# Designing a minibinder against a HIT family hydrolase

This site on a HIT family hydrolase poses a mixed chemical problem: exposed aromatic and aliphatic side chains lie beside charged residues and open loop backbone. A binder has to cover the greasy surface without stranding polar groups away from water.

Target sequence: MDVLWAPWRLDYILGPKPDECVFCIPEHTDEDEKRLVLHRGRTCFVIMNKFPYNNGHLMVTPYRHVCCLTELNAEESHECMDLMQRSVAVLQRAFRPHGINAGFNLGEAAGAGIAGHLHFQIVPRWNGDASFMAVFGETHVIPEHLLSTYRRLKPLFEAAE

Starting 75-residue minibinder: SRRKRERVRRLARLGRRAPRAAGFNVARSDVEASAEEGDALALVVRRKGMELPMFTIELESAEALQRAERRLAAQ

The predicted pose of the binder on its target:
Amino acid sequence: MDVLWAPWRLDYILGPKPDECVFCIPEHTDEDEKRLVLHRGRTCFVIMNKFPYNNGHLMVTPYRHVCCLTELNAEESHECMDLMQRSVAVLQRAFRPHGINAGFNLGEAAGAGIAGHLHFQIVPRWNGDASFMAVFGETHVIPEHLLSTYRRLKPLFEAAE
Amino acid sequence: SRRKRERVRRLARLGRRAPRAAGFNVARSDVEASAEEGDALALVVRRKGMELPMFTIELESAEALQRAERRLAAQ
């Protein structure tokens, strides 16, 4: 049976639904590691997916809680692209993936997990990854390895500043 | 326990034998399986020479391992 598995189709969350928007982060940085915030720009930030299939799944997100791509202002649009470019460079250095999926899932039918707050997906890919993961089905990320990945990526964003 | 160590060995074998269509295989990857809390097992897959893994997978139960083995066998 042919099964089209696309890691980017699973936007953010396979865990319990949060009581509040996970992308509406506080201005202070005290909890950035807990929240997996890798980099804070002027209008947008980079955050690591807490429930990835592929390790290194990142998101670029405006601070403003807006649902629609068409509502981004010029500064947000420009910075989202800049942070996306930086994220691609960081992932290429850290993982040397065979490819990278980058884009939006707009709306539930397109696979958006959190439709109320726009976020741009950046997913490292390896040849055969979908077929490999299909064997294991429903999986959970290992929290210790998630944090280890965060701590290795964080300095790479800081050095590029 | 002996049962949990046997499950860890089965998971490691499964990770080495899962589909490796163009891009990675056991010769180019380190596959490490380990026991976690309760019946849970972990699988970490890393390309040789890379510090960060490509995949970090937790199977919650012995049943999850059995399902994965059946999926591989059906391929």
């Amino acid at each position: 049976m042919d099964v089209l598995w696309a890691p980017w189709r699973l936007d953010y969350i396979l865990g319990p639904k949060p009581d509040e928007c996970v992308f509406c982060i506080p201005e202070h940085t005290d909890e950035d590691e807990k929240r997996l915030v890798l980099h804070r720009g002027r209008t947008c930030f980079v955050i690591m997916n807490k429930f990835p299939y592929n390790n290194g799944h990142l998101m670029v997100t405006p601070y403003r809680h807006v649902c629609c791509l068409t509502e981004l202002n010029a500064e947000e649009s420009h910075e989202c692209m800049d942070l996306m470019q930086r994220s691609v460079a960081v992932l290429q250095r850290a993982f040397r993936p065979h490819g990278i999926n980058a884009g939006f899932n707009l709306g539930e039918a397109a696979g958006a997990g959190i439709a109320g707050h726009l976020h741009f997906q950046i997913v490292p890919r390896w040849n055969g990854d979908a077929s490999f993961m299909a064997v294991f089905g429903e999986t959970h990320v290992i929290p210790e390895h998630l944090l280890s990945t965060y701590r290795r990526l964080k300095p790479l964003f800081e050095a590029a500043e | 326990s002996r049962r949990k160590r046997e499950r860890v060995r089965r998971l490691a074998r499964l990770g080495r034998r899962a589909p490796r269509a163009a891009g990675f295989n056991v010769a180019r990857s380190d596959v490490e399986a380990s026991a976690e809390e309760g019946d849970a097992l972990a699988l970490v897959v890393r390309r040789k020479g890379m510090e960060l893994p490509m995949f970090t997978i937790e199977l919650e139960s012995a049943e999850a391992l059995q399902r994965a083995e059946r999926r591989l066998a059906a391929q």

All structures and outcomes here are model predictions, and none has been checked by experiment. Mutations are always in the binder, and each trial is compared with the current lead, initially the starting design.

## Trial 1: L52Q and P53F

The L52Q and P53F substitutions are predicted to reduce affinity sharply. In the binder's loop before strand 3, Leu52 rests against target Phe95 and Arg152, and the Pro53 backbone hydrogen-bonds to target Asn55. The variant cannot be placed reliably, so lost hydrophobic contact and lost loop rigidity are only possible explanations.

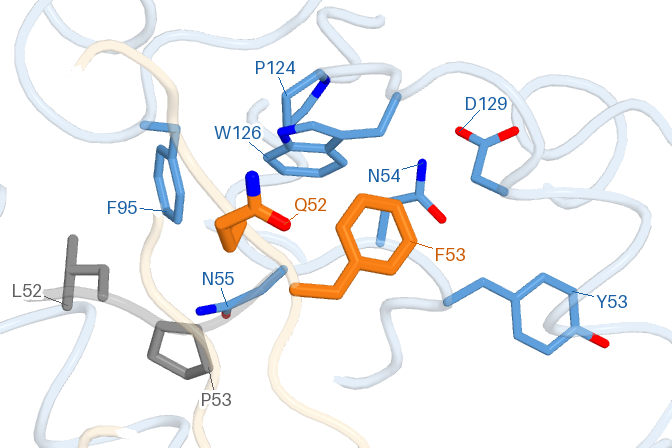
L52Q and P53F, laid onto the earlier pose near target Asn55 and Phe95, with old side chains gray, new ones orange and target residues blue. These views use one predicted model apiece and draw its polar contacts as dashes; only those that persist from model to model count as bonds in the text.

## Trial 2: E36R and T56M

The E36R/T56M form is predicted to grip the target more tightly. On strand 1, Glu36 has no lasting contact, whereas Arg36 forms a salt bridge with target Glu144. On strand 3, Met56 keeps threonine's contact with target His145 and also reaches target Asn55. Complementary charge and longer reach may both help, and the pair enters the current lead.

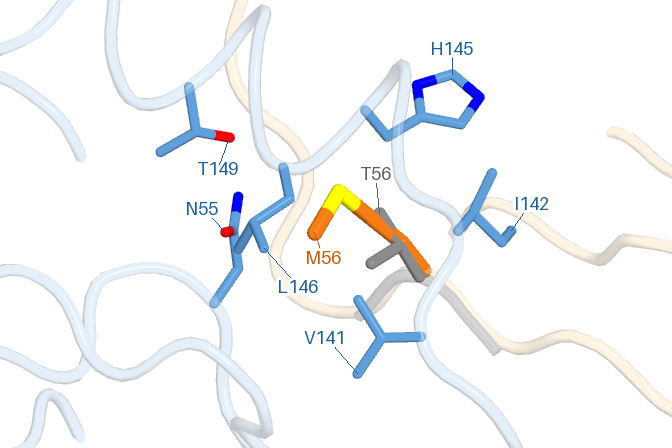
T56M beside target Asn55 and His145.

## Trial 3: P19L and E58Y

The computed effect of P19L and E58Y on binding is positive. Leu19, like proline, touches target Phe132, but may suit helix 1 better. On strand 3, Tyr58 retains contact with target His140 and Ile142, plausibly covering them better with its ring, although the backbone pairing with His140 drops out. Both mutations are carried forward.

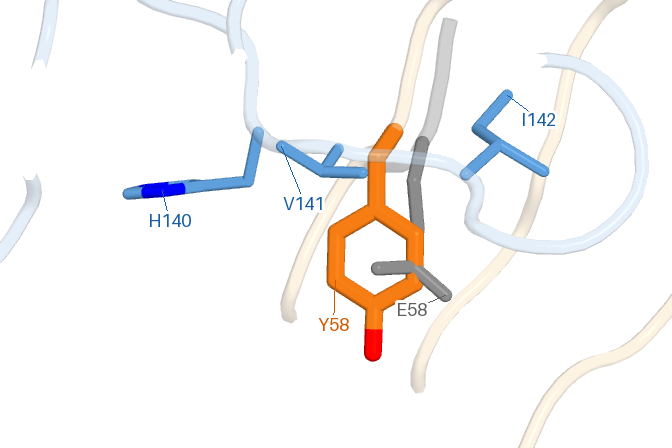
E58Y beside target His140 and Ile142.

## Trial 4: M50Q and I57V

In silico, M50Q with I57V should lower affinity. The binder's loop residue Met50 lies against target Phe95 and Arg96, which glutamine only grazes. On strand 3, shortening Ile57 to valine keeps target Met133 and Phe136 but gives up Phe132 and Thr139. Either loss of nonpolar coverage could matter, and the pair is dropped.

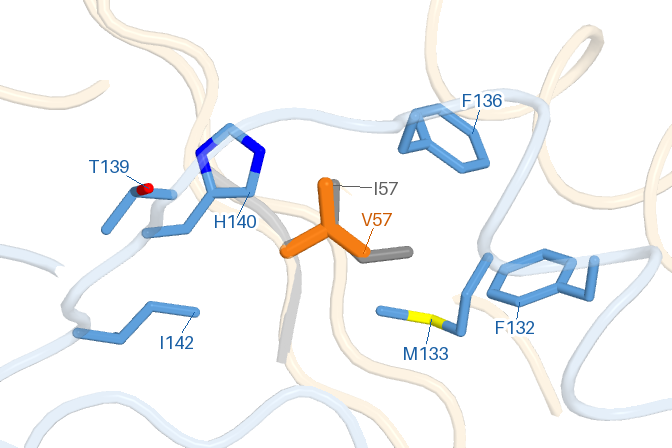
I57V among target Phe132, Met133, Phe136 and Thr139.

## Trial 5: A18W and R36Y

After A18W and R36Y, predicted affinity is much lower. Ala18 on helix 1 fits against target Phe132, Val135 and Phe136. Tryptophan gains a hydrogen bond to target Ser131 but loses Val135, and binder Leu19 and Ala22 lose Phe132, suggesting that its bulk displaces the helix. Tyr36 also trades the salt bridge to target Glu144 for a hydrogen bond. Neither is kept.

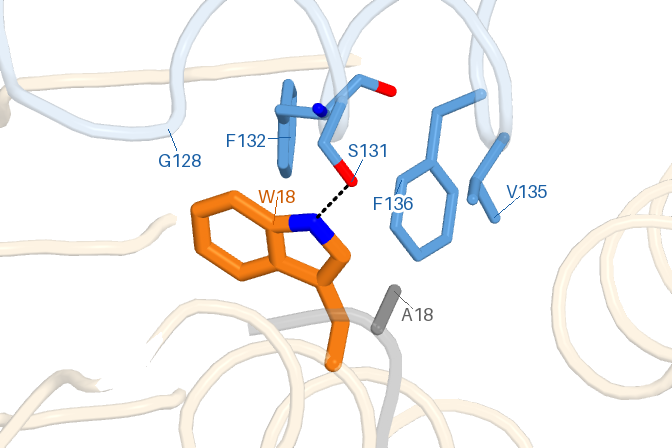
A18W near target Ser131, Phe132 and Phe136.

## Trial 6: G15L and Y58N

When G15L and Y58N are introduced into the current lead, modelled binding declines steeply. Gly15 on helix 1 just brushes target Phe132 and Phe136, where leucine may not fit, and Asn58 lacks the ring that covers target His140 and Ile142. No dependable pose emerges to test either idea, and both are discarded.

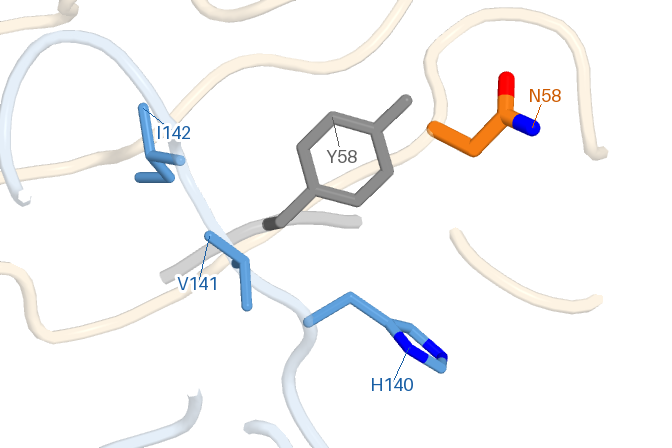
Y58N, laid onto the earlier pose near target His140 and Ile142.

## Trial 7: M54Y and F55M

The M54Y and F55M substitutions are expected to reduce affinity greatly. At the start of strand 3, Tyr54 preserves methionine's backbone pairing with target Asn55 and its contact with target Trp126. Binder Phe55 sits among target Trp126, Asp129, Phe132 and Met133, and its replacement loses Trp126. The missing ring is a plausible cause, though not an isolated one. The current lead stays.

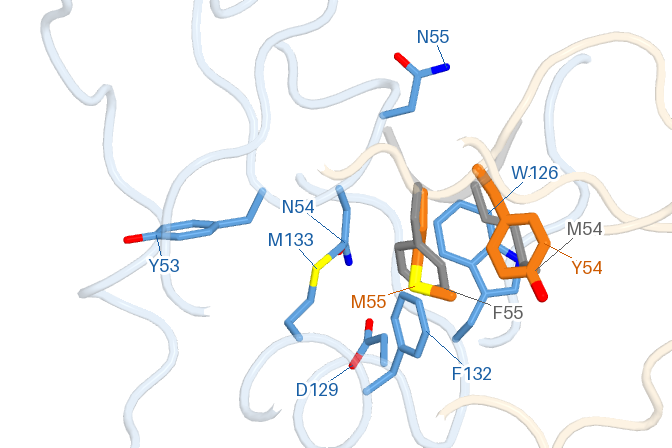
M54Y and F55M near target Asn55, Trp126 and Phe132.

## Trial 8: F55W and L72V

The F55W/L72V form is predicted to grip the target about as tightly as the current lead. Trp55 keeps target Asp129, Phe132 and Met133, and exchanges contact with Trp126 for a hydrogen bond to target Asn54. On helix 2, Val72 touches target Val135 as leucine does. Another aromatic appears tolerable at position 55, but the pair is not adopted.

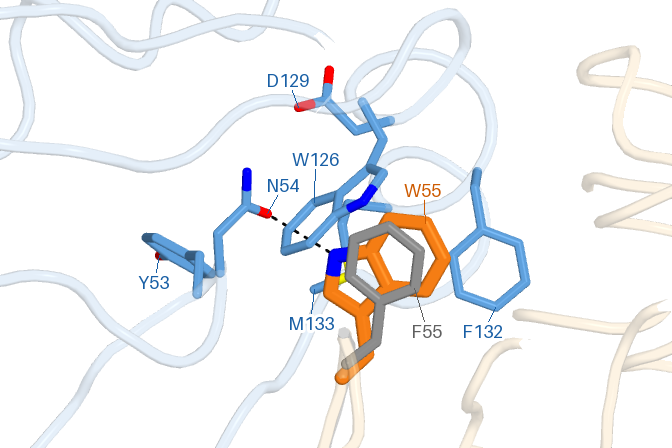
F55W near target Asn54, Phe132 and Met133.

## Trial 9: A42V and F55E

The predicted effect of A42V and F55E on binding is strongly negative. On strand 2, valine, like Ala42, only skims the target. Of Phe55's partners, Glu55 keeps only target Met133. A carboxylate probably fits poorly in this largely hydrophobic pocket, especially near target Asp129. Both are set aside.

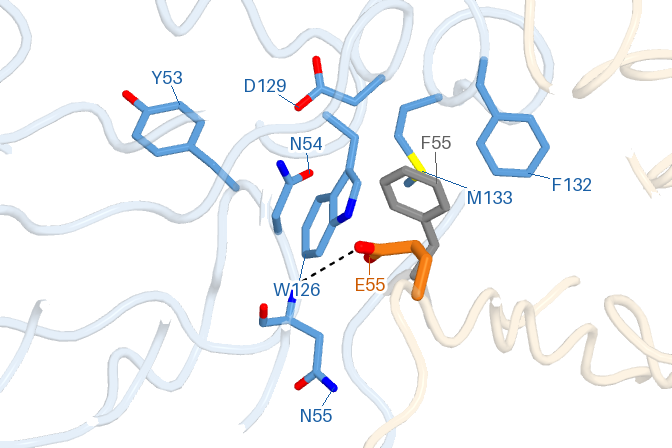
F55E near target Asp129, Phe132 and Met133.

## Trial 10: A42L and I57Q

In silico, A42L with I57Q should weaken binding. Leu42 reaches target His145, but binder Val44 loses that contact. Gln57 retains isoleucine's hydrophobic neighbours and hydrogen-bonds to target Thr139, which may not repay the cost of burying an amide. The current lead is unchanged.

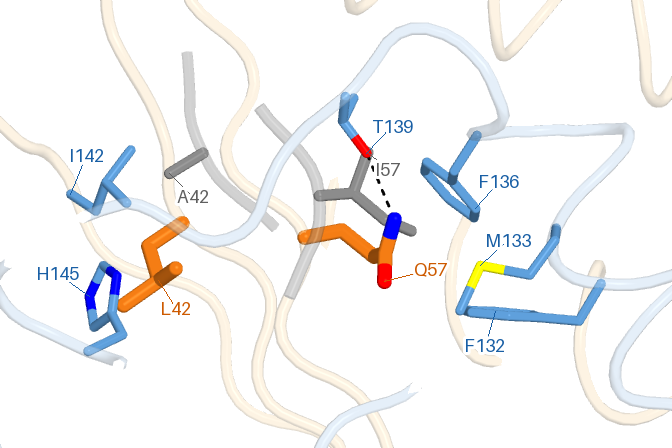
A42L and I57Q near target Phe136, Thr139 and His145.

## Trial 11: A42D and R47Q

After A42D and R47Q, both on strand 2, predicted affinity is higher. Where alanine only grazes target Ile142, Asp42 hydrogen-bonds to target His145. Arg47 bonds to the backbone of target Arg96, but brings like charges together. Neutral Gln47 bonds to the backbone of target Phe95 instead. The new polar contact and reduced repulsion may both contribute, and both mutations join the current lead.

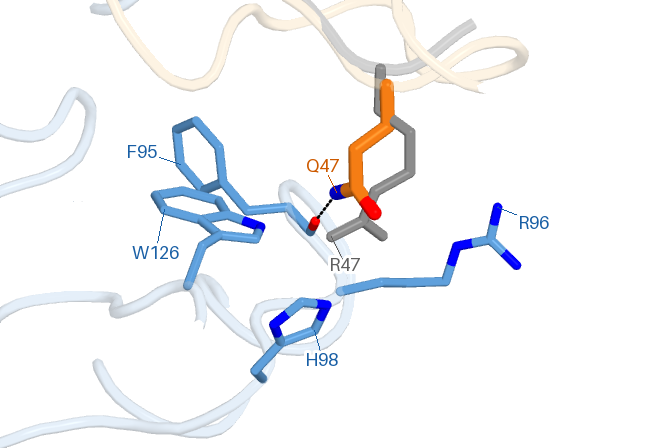
R47Q beside target Phe95 and Arg96.

## Trial 12: V45W and M56N

When V45W and M56N enter the current lead, computed binding declines. Val45 on strand 2 touches target Phe132, whereas tryptophan finds no stable partner, perhaps because it is too large. The shorter Asn56 keeps target Val141 and His145 but no longer reaches target Asn55. Neither is retained.

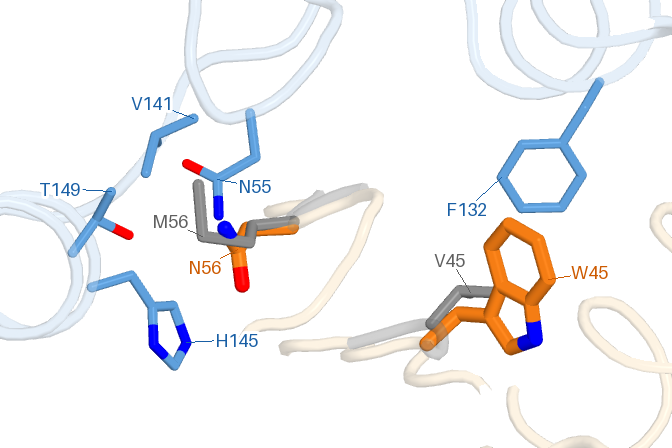
V45W and M56N near target Asn55, Phe132 and His145.

## Trial 13: G15A and R36E

The G15A and R36E substitutions are predicted to reduce affinity. Ala15 still brushes target Phe132, but nearby helix 1 residues lose contacts. Restoring Glu36 leaves a contact with target Ile142 in place of the salt bridge to target Glu144. This is consistent with a preference for positive charge, although Ala15 may share the cost. The current lead stands.

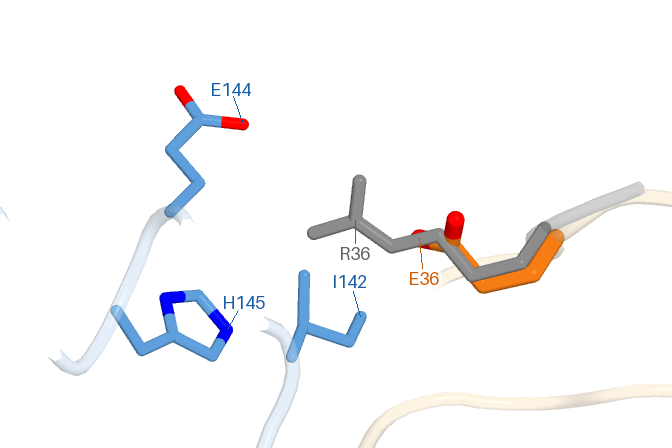
R36E near target Ile142 and Glu144.

## Trial 14: F24T and V44T

The F24T/V44T form is expected to grip the target less tightly. From a binder loop, Phe24 spreads across target Trp126 through Asp129, while threonine offers only a hydrogen bond to the Asn127 backbone. On strand 2, Thr44 loses valine's contact with target His145 despite its similar shape. Both positions may prefer nonpolar surface, and the pair is dropped.

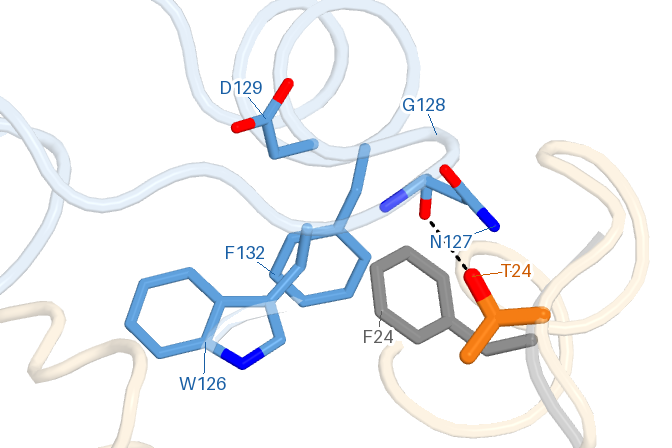
F24T beside target Trp126, Asn127, Gly128 and Asp129.

## Trial 15: L14I and L59F

The modelled effect of L14I and L59F on binding is negative. Ile14 on helix 1 preserves leucine's contact with target Phe136. On strand 3, Phe59 engages target Phe136 and Thr139 where leucine hardly reaches. However, binder Asp42 and Val44 lose contact with target His145, so the local gain may disturb the wider fit. Neither is carried forward.

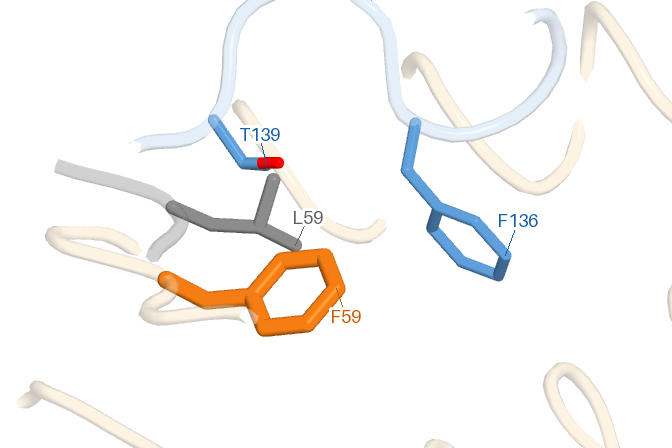
L59F beside target Phe136 and Thr139.

## Trial 16: P53T and M54Y

In silico, P53T with M54Y should lower affinity. Thr53 keeps proline's backbone hydrogen bond to target Asn55. Tyr54 still touches target Trp126, but the backbone pairing with Asn55 disappears. Since that pairing survives M54Y in trial 7, removing proline may loosen the entry to strand 3. The current lead is retained.

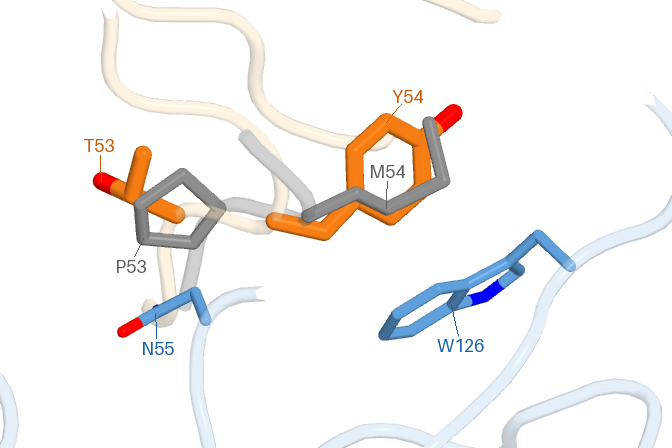
P53T and M54Y beside target Asn55 and Trp126.

## Trial 17: V44N and M56Y

After V44N and M56Y, computed affinity is lower. Asn44, like threonine earlier, fails to hold valine's contact with target His145. Tyr56 keeps target Asn55 and His145 and hydrogen-bonds to target Ser148, but loses Val141. The new bond apparently does not offset the lost nonpolar contacts, and both mutations are dropped.

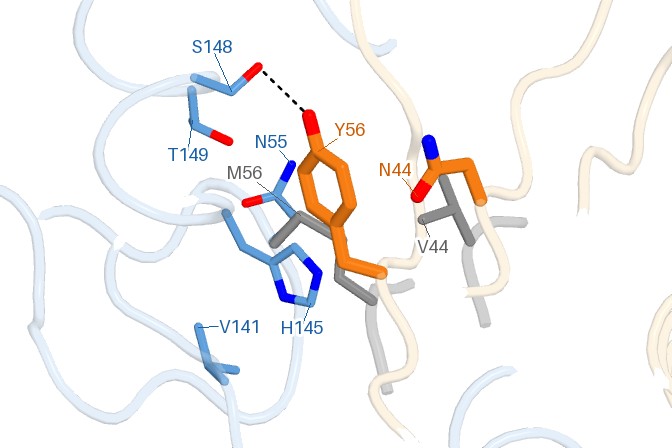
V44N and M56Y near target Val141, His145 and Ser148.

## What this target wants from a binder

The best design is the one from trial 11, carrying P19L, E36R, A42D, R47Q, T56M and E58Y. Its modelled interface is confident, and it is predicted to bind far better than the starting design.

Final sequence: SRRKRERVRRLARLGRRALRAAGFNVARSDVEASAREGDALDLVVRQKGMELPMFMIYLESAEALQRAERRLAAQ

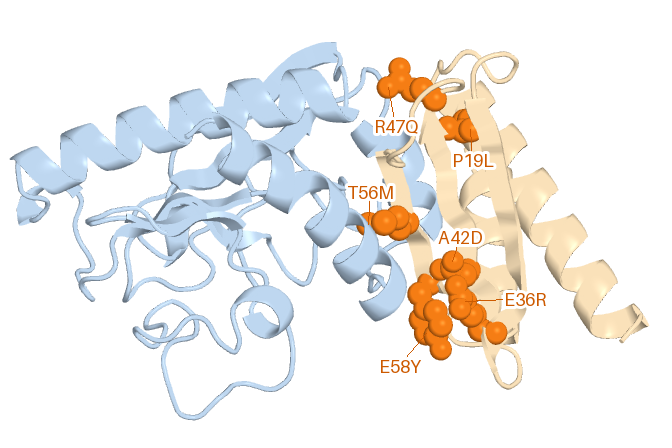
The whole final complex, with the target pale blue, the binder pale orange and side chains that differ from the start as orange spheres.

Because mutations come in pairs, preferences at single positions remain inferences. The predictions favor a hydrophobic centre over target Phe132, Met133, Val135 and Phe136, with an aromatic at binder position 55, isoleucine at 57, valine at 45 and leucine at 19. Nearby positions 15 and 18 appear best left small.

Around that centre, they favor binder Phe24 over the target's Trp126 loop, Met50 and Leu52 against target Phe95, Val44 and Met56 against target His145, and Tyr58 against target Ile142. Binder Pro53, Met54 and Tyr58 supply backbone hydrogen bonds that seem worth preserving.

At the rim, the predictions favor matched polar chemistry: binder Arg36 opposite target Glu144, Asp42 beside target His145 and neutral Gln47 near target Arg96. They disfavor like charges in close approach, bulky residues in tight spaces, and trading nonpolar coverage for a hydrogen bond.